# Shaping a minibinder against a THAP-type domain

A lone tryptophan sits on a helix near the end of the target, a THAP-type domain-containing protein from the TACK group, beside a surface rich in lysine and arginine. An 88-residue minibinder met this site with its second and third helices and adjoining loops.

Target sequence: MGKISKGVTCSIKDCNEQAVRSISREEFEKSKSGLALKEDVKGRVYLCKKHYNEYKKAYRKNVWSLERFSR

Starting binder: HNHQQEVQQLKKELKKMQKEFKKEVEENWKEISLEEFIEEMDEMDDILDELIKLQDDEETQKLMNMSDEIEEMYMRKNPEYGGFGFFQ

A model of the two together, with the target as the first chain:
């Protein structure tokens, strides 16, 4: 699980909350959450609690549900 | 205060849901379809969203960690679903 140290700010555009999780940009983009990233984001996406939960729900919907349909 | 009562009610409800569902995942994971799992996890995370809005404290963080633990447990028991990416 990608826990992070205190003081890192959420990577979502216009968000200034403290990040609580980090994930790869690749996995974030798979989720198709629709959340916009700040321009300086590179290989890691840092998420506050709110945006992490949005990411998880999107991931469950768009990655896991689509896997099921492709079978 | 109504705010404090609402927060405590939501925490109590979520803790109960997590305890019961964790036990079901531990003991009866084969009976839980992916669709059923997603629905339950989304419901619990909706309560977490409300707690984050109302009172984002250390206990709320612990509840979020438990939600992740339950999800990791289910996915470890069902590796064919390929869903561990968001934990990296």
């Amino acid at each position: 699980m990608g826990k992070i140290s205190k003081g890192v700010t959420c990577s979502i555009k216009d968000c200034n909350e403290q990040a609580v999780r980090s994930i790869s940009r690749e996995e974030f983009e798979k989720s198709k959450s629709g959340l916009a990233l700040k321009e300086d984001v590179k290989g890691r996406v840092y998420l506050c609690k709110k945006h992490y939960n949005e990411y998880k729900k999107a991931y469950r919907k768009n990655v896991w549900s689509l896997e099921r349909f492709s079978r | 205060h109504n705010h404090q009562q609402e927060v405590q009610q939501l925490k109590k409800e979520l803790k109960k849901m997590q305890k019961e569902f964790k036990k079901e995942v531990e003991e009866n994971w084969k009976e839980i379809s992916l669709e059923e799992f997603i629905e339950e996890m989304d419901e619990m995370d909706d309560i977490l969203d409300e707690l984050i809005k109302l009172q984002d404290d250390e206990e709320t963080q612990k509840l979020m960690n438990m939600s992740d633990e339950i999800e990791e447990m289910y996915m470890r028991k069902n590796p064919e679903y390929g869903g561990f990416g968001f934990f990296q």

Nothing here was measured; every structure and outcome was predicted. Each mutant was compared with the parent sequence, the best design so far, and its swaps were carried forward only where stated.

## L34F+D46E+E80W

Binder Leu34 lay against target Trp64, Asp46 paired with target Lys57, and loop residue Glu80 had no stable partner. Predicted binding after these swaps was weaker. Phe34 added target Arg68, Glu46 kept its salt bridge and Trp80 reached target Arg71, while the binder's tail shifted from target Arg44 toward Met1. These contacts did not clearly explain the decline.

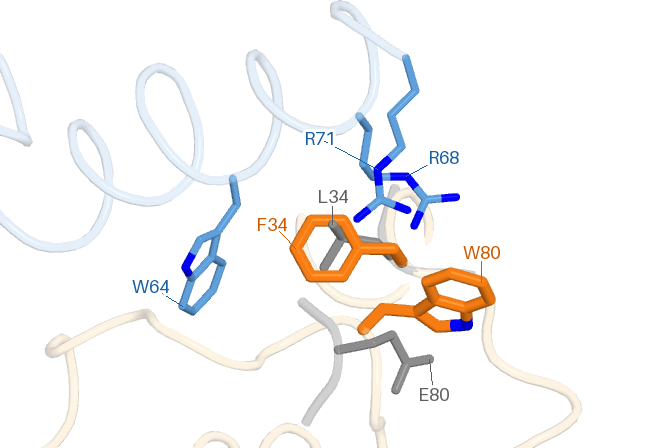
L34F and E80W (old side chains gray, new orange) beside target Trp64, Arg68 and Arg71 (blue). Only one of the repeated predictions is pictured each time, with dashes for its possible hydrogen bonds; some don't hold up in repeat predictions, and the text doesn't count them.

## L48E+I52Y+M64Q

Binder Leu48 grazed target Asn53, Ile52 rested on target Lys49, and Met64 covered target Lys49 and Tyr52. In this mutant, modelled binding was greatly diminished. No reliable pose emerged, perhaps because more polar side chains disrupted a nonpolar patch.

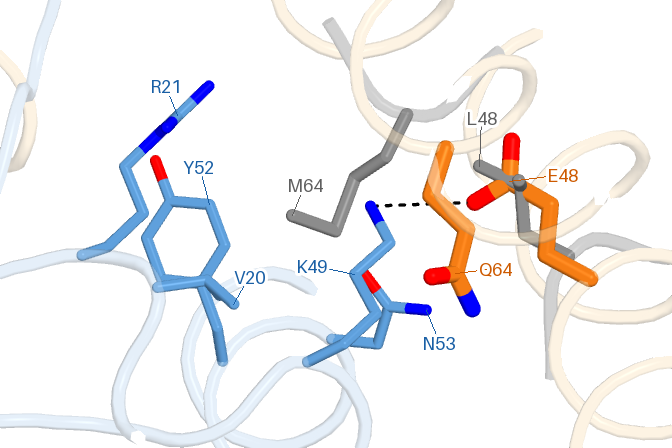
M64Q and L48E near target Lys49, Tyr52 and Asn53.

## D46S+L48F+D68E

Binder Asp46 paired with target Lys57, Leu48 skimmed target Asn53, and Asp68 engaged target Arg21, Tyr52 and Lys56. Given these swaps, the mutant was expected to fall short of the parent sequence. Phe48 reached target Lys49, but Ser46 lost its salt bridge and Glu68 released target Lys56, suggesting that precise charge pairing mattered.

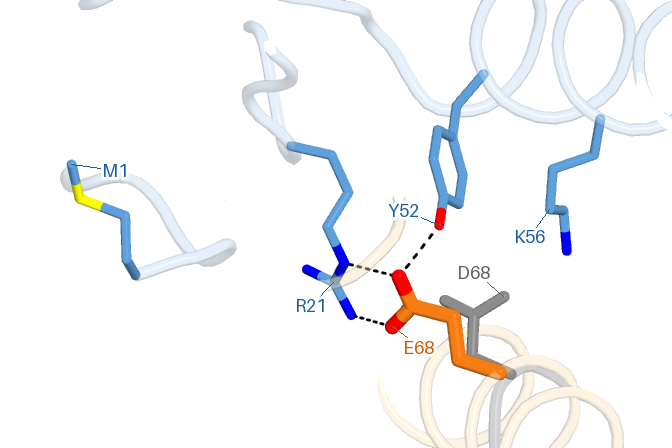
D68E among target Arg21, Tyr52 and Lys56.

## D45A+G85N

Binder Asp45 bridged target Lys56 and Arg60, while loop residue Gly85 brushed target Glu27, Tyr55 and Tyr59. Versus the parent sequence, the mutant was predicted to bind about equally well. Ala45 contacted target Asn53 and Lys57, and binder Glu71 picked up target Lys56, possibly compensating for the missing acid.

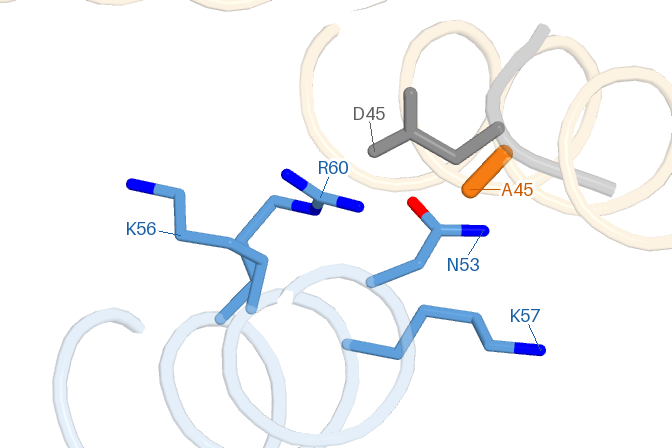
D45A beside target Asn53, Lys56, Lys57 and Arg60.

## I38E+Q61E+E71K

Binder Ile38 and Glu71 both contacted target Arg60 and Trp64, and Gln61 hydrogen-bonded to target Lys49. Per the model, binding moved sharply downward. The binder could not be placed reliably; a charge against the tryptophan ring and a lysine facing arginine were plausible causes.

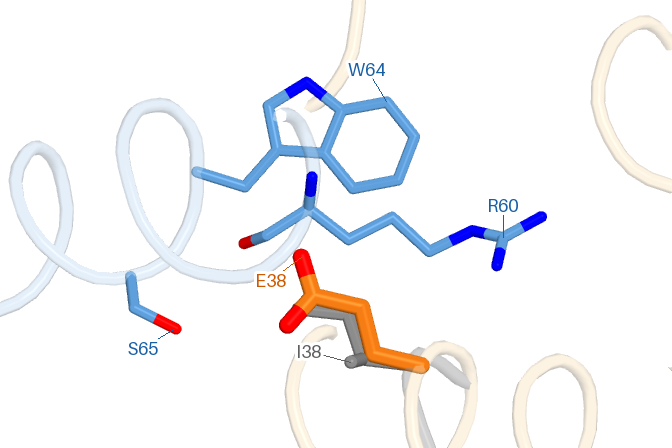
I38E, overlaid on the earlier pose, near target Arg60, Trp64 and Ser65.

## N65D+S67N

On the binder's third helix, Asn65 hydrogen-bonded to target Arg21 and Ser67 grazed target Lys56. Computed binding after these swaps was stronger, and both were kept. Asp65 turned the hydrogen bond into a salt bridge, the likelier source of the gain, since Asn67 remained peripheral.

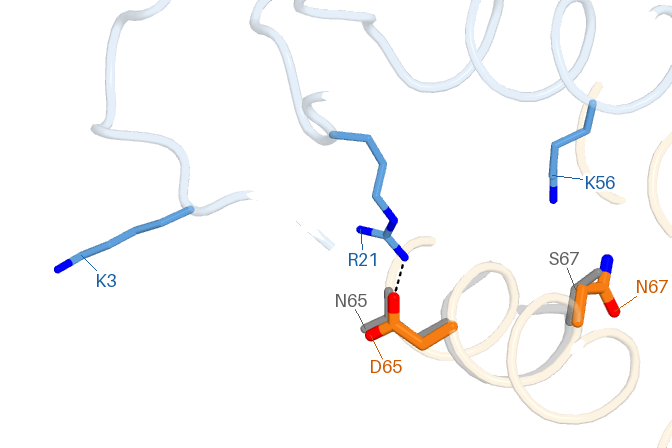
N65D and S67N near target Lys3, Arg21 and Lys56.

## L34P+Q61L

Binder Leu34 now touched target Trp64 and Arg68, and Gln61 leaned on target Lys49. Predicted binding was essentially preserved in this mutant. Leu61 added target Val20, whereas Pro34 lost target Arg68 and packing around target Trp64 thinned, so the effects may have cancelled.

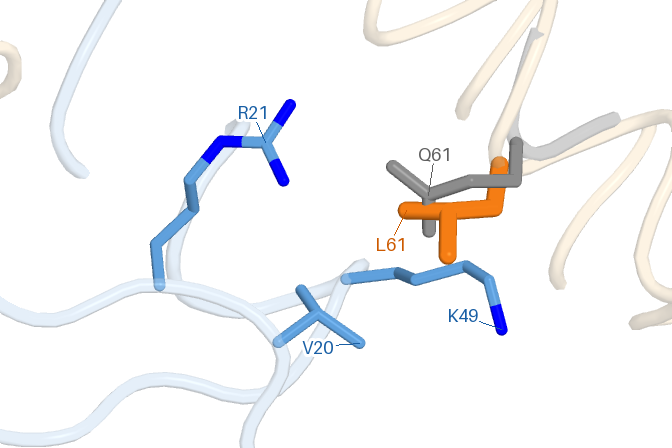
Q61L beside target Val20, Arg21 and Lys49.

## D56N+G82S+G85L

In the binder's loops, Asp56 paired with target Lys49, Gly82 skimmed target Trp64, and Gly85 brushed target Glu27, Tyr55 and Tyr59. With these swaps, the mutant was expected to trail the parent sequence. Asn56 traded the salt bridge for a hydrogen bond, and binder Phe86 left target Lys56, Tyr59 and Trp64, with binder Phe84 partly substituting. Either change could have been costly.

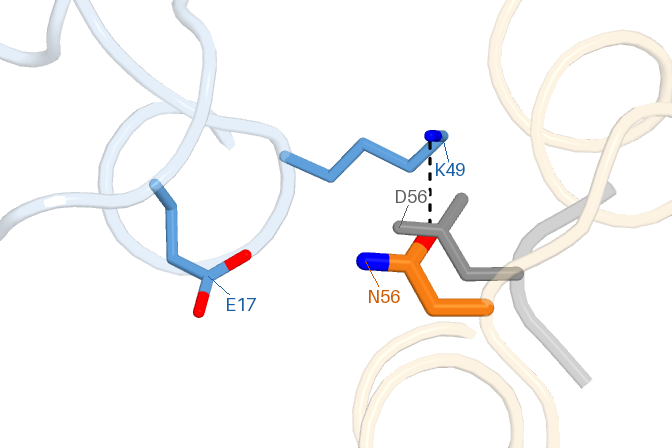
D56N near target Glu17 and Lys49.

## I52R+Q61L+E71T

Binder Ile52 and Gln61 lay against target Lys49; Glu71 paired with target Arg60 and touched target Trp64. Versus the parent sequence, this mutant was predicted to bind better, and replaced it. Arg52 added target Lys50, Leu61 added target Val20, and Thr71 retained the tryptophan contact. Broader packing apparently outweighed the lost salt bridge, though no swap was isolated.

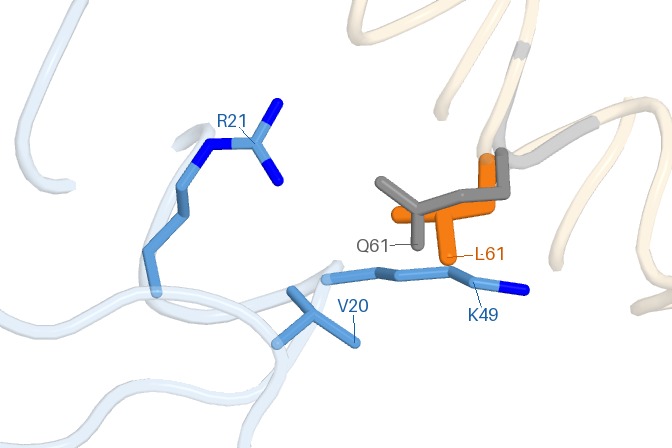
Q61L with target Val20, Arg21 and Lys49.

## E13K+R52I+M64L

Binder Glu13, on the first helix, had no lasting target contact; Arg52 touched target Lys49 and Lys50, and Met64 touched target Val20, Lys49 and Tyr52. Per the model, binding moved upward, and the swaps were retained. Ile52 held the same lysines, and Leu64 stayed on target Lys49 and Tyr52. Removing a positive charge beside lysines may have helped, as may leucine's lower flexibility.

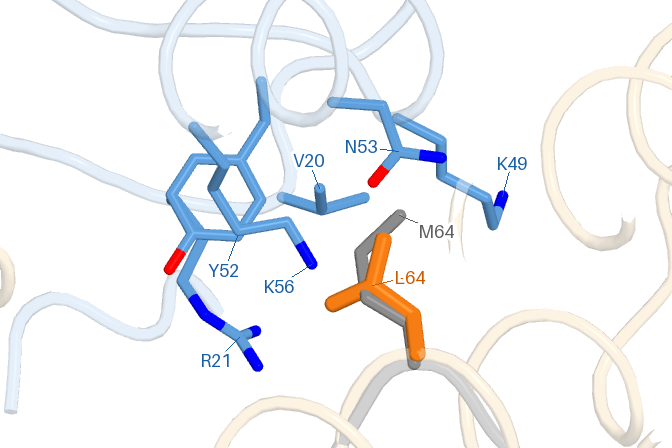
M64L near target Val20, Lys49 and Tyr52.

## T71E+Y81H

Binder Thr71 rested on target Trp64, and loop residue Tyr81 on target Arg68. Predicted binding after these swaps was weaker. Glu71 regained its salt bridge to target Arg60, but His81 found no partner, suggesting that the restored pair could not offset losses elsewhere.

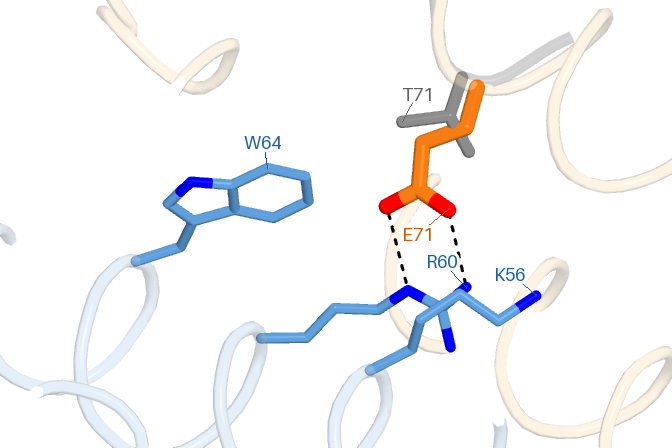
T71E beside target Lys56, Arg60 and Trp64.

## D46P+E72R+G85M

Binder Asp46 paired with target Lys57, Glu72 grazed target Met1, and Gly85 lightly met target Glu27, Tyr55 and Tyr59. This mutant's modelled binding was severely diminished. Met85 settled against target Tyr55, Lys56, Tyr59 and Trp64, but Pro46 and Arg72 made no stable contact, and binder Asp45 lost target Asn53 and Lys56. Proline probably distorted the second helix.

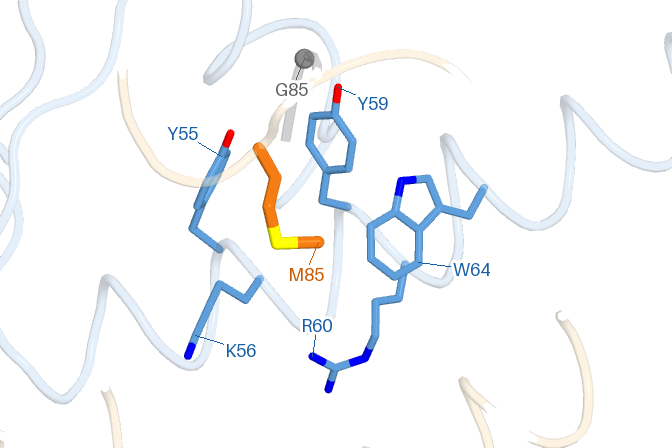
G85M near target Tyr55, Tyr59 and Trp64, with the old binder overlaid on the new pose.

## D57G+E80L+Y81I

In the binder's loops, Asp57 skimmed target Lys49, while Glu80 grazed and Tyr81 rested on target Arg68. Given these swaps, the mutant was expected to surpass the parent sequence, and succeeded it. The Gly57 backbone and binder Thr60 hydrogen-bonded to target Lys49, Ile81 moved onto target Trp64, and Leu80 stayed free. Glycine's flexibility and isoleucine's fit against the ring may both have contributed.

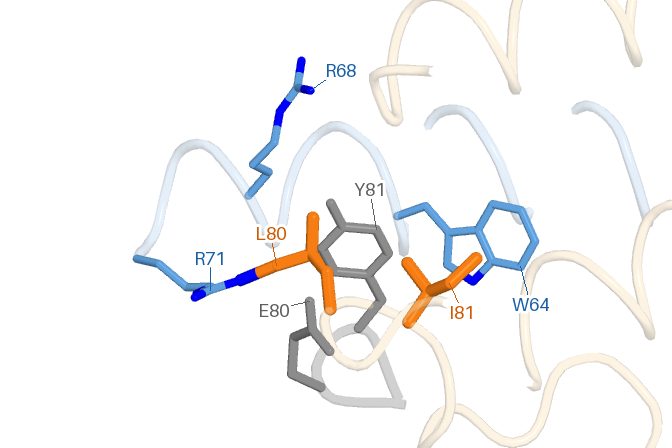
Y81I and E80L near target Trp64, Arg68 and Arg71.

## D56Y+L61D+M75K

Binder Asp56 paired with target Lys49 despite the nearby negative charge of target Glu17. Leu61 covered target Val20 and Lys49, and Met75 touched target Trp64. Versus the parent sequence, the mutant was predicted to bind worse. Tyr56 kept only packing, Asp61 took over the salt bridge but abandoned the valine, and Lys75 scarcely reached the tryptophan. Lost nonpolar contact was a likely cause.

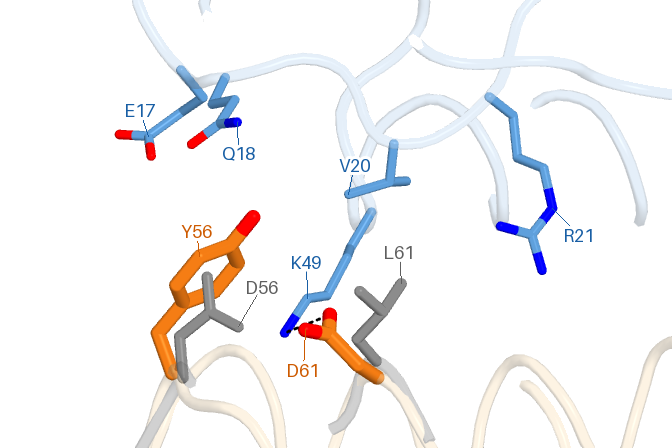
L61D and D56Y beside target Glu17, Val20 and Lys49.

## E35D+D56W

Binder Glu35 brushed target Arg68, and Asp56 held target Lys49. Per the model, binding moved steeply downward. Asp35 lost contact, Trp56 turned toward target Lys6, Gln18 and Ala19, and binder Gly57, Thr60 and Leu61 all released target Lys49. The bulky ring seemingly dismantled the cradle around that lysine.

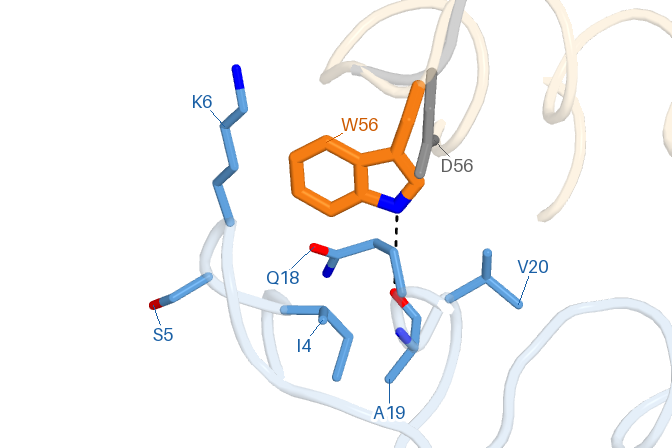
D56W near target Lys6, Gln18 and Ala19, with the old binder overlaid on the new pose.

## N67W+F84N+F86W

Binder Asn67 grazed target Lys56. In the tail, Phe84 covered target Val63, Trp64 and Glu67, and Phe86 contacted target Tyr55, Lys56, Tyr59 and Trp64. Computed binding after these swaps was far weaker. No dependable pose remained to explain this, although lost aromatic packing and crowding were both conceivable.

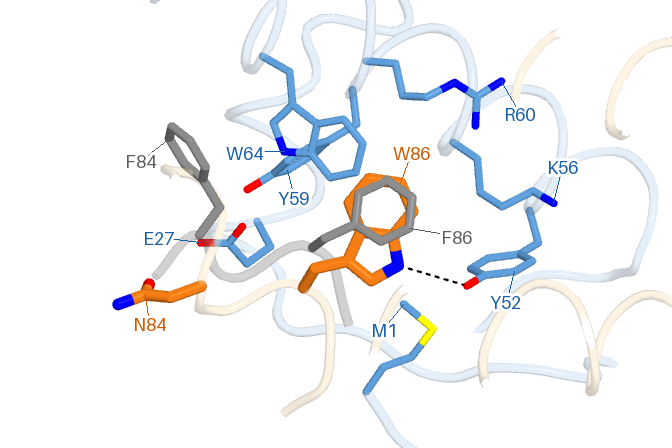
F86W and F84N near target Lys56, Tyr59 and Trp64.

## L48K+D68L+F87L

Binder Asp68 bridged target Arg21 and Lys56 and hydrogen-bonded to target Tyr52. Leu48 only skimmed target Asn53, as Phe87 did target Gly2, Ile23 and Tyr52. The mutant's predicted binding was greatly diminished. Its placement was uncertain; removing an acid and adding a lysine presumably suited this basic surface poorly.

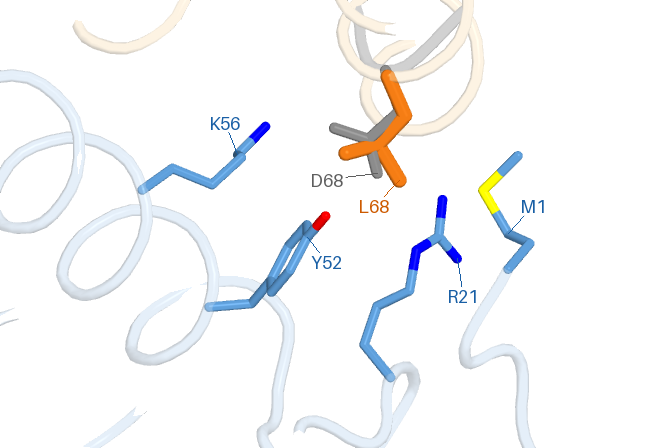
D68L, overlaid on the earlier pose, among target Arg21, Tyr52 and Lys56.

## L34F+L48F+D65L

Binder Leu34 touched target Trp64, Leu48 grazed target Asn53, and Asp65 paired with target Lys3 and Arg21. Given these swaps, the mutant was expected to fall short of the parent sequence. Phe34 added target Arg68 and Phe48 pressed against target Lys49 and Asn53, but this packing apparently could not replace the salt bridges that Leu65 forfeited.

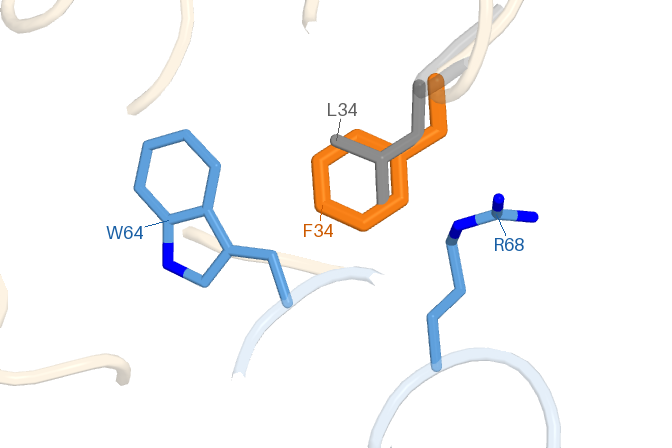
L34F beside target Trp64 and Arg68.

## The resulting design and the target's preferences

The best design came from D57G+E80L+Y81I and also carried E13K+Q61L+M64L+N65D+S67N+E71T. It was predicted to bind far better than the start, with a confidently modelled interface.

Final binder: HNHQQEVQQLKKKLKKMQKEFKKEVEENWKEISLEEFIEEMDEMDDILDELIKLQDGEETLKLLDMNDEITEMYMRKNPLIGGFGFFQ

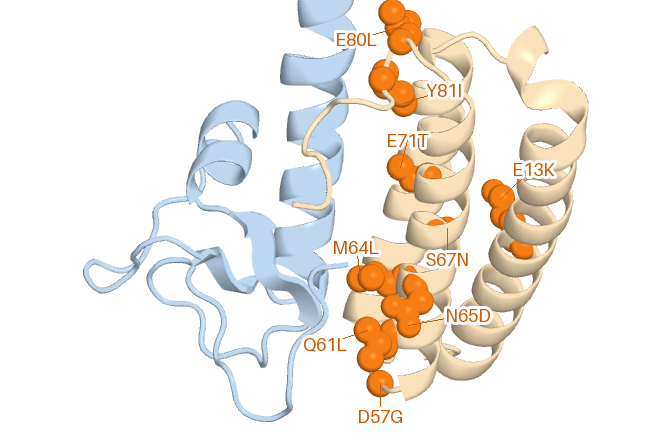
The final complex, with the target pale blue, the binder pale orange and side chains differing from the start as orange spheres.

The predictions favored acids facing the target's basic residues. Binder Asp42, Asp45, Asp46 and Asp49 lined target Lys56, Lys57 and Arg60, although Asp45 appeared replaceable while Glu71 was present. Binder Asp65 and Asp68 together engaged target Lys3, Arg21 and Lys56. Target Lys49 was best accommodated by aliphatic binder residues at 52, 61 and 64, with Asp56, Thr60 and the Gly57 backbone as polar partners.

Around target Trp64, the predictions favored nonpolar cover from binder Leu34, Phe37, Ile38, Met75, Ile81, Phe84 and Phe86. Because swaps came in groups, the liabilities remained inferences: charge at binder positions 38, 61 or 75, proline at 46, bulky rings at 56, and loss of aspartate at 56, 65 or 68. Extra aromatic contact at the rim brought no predicted gain when established charge pairs were given up.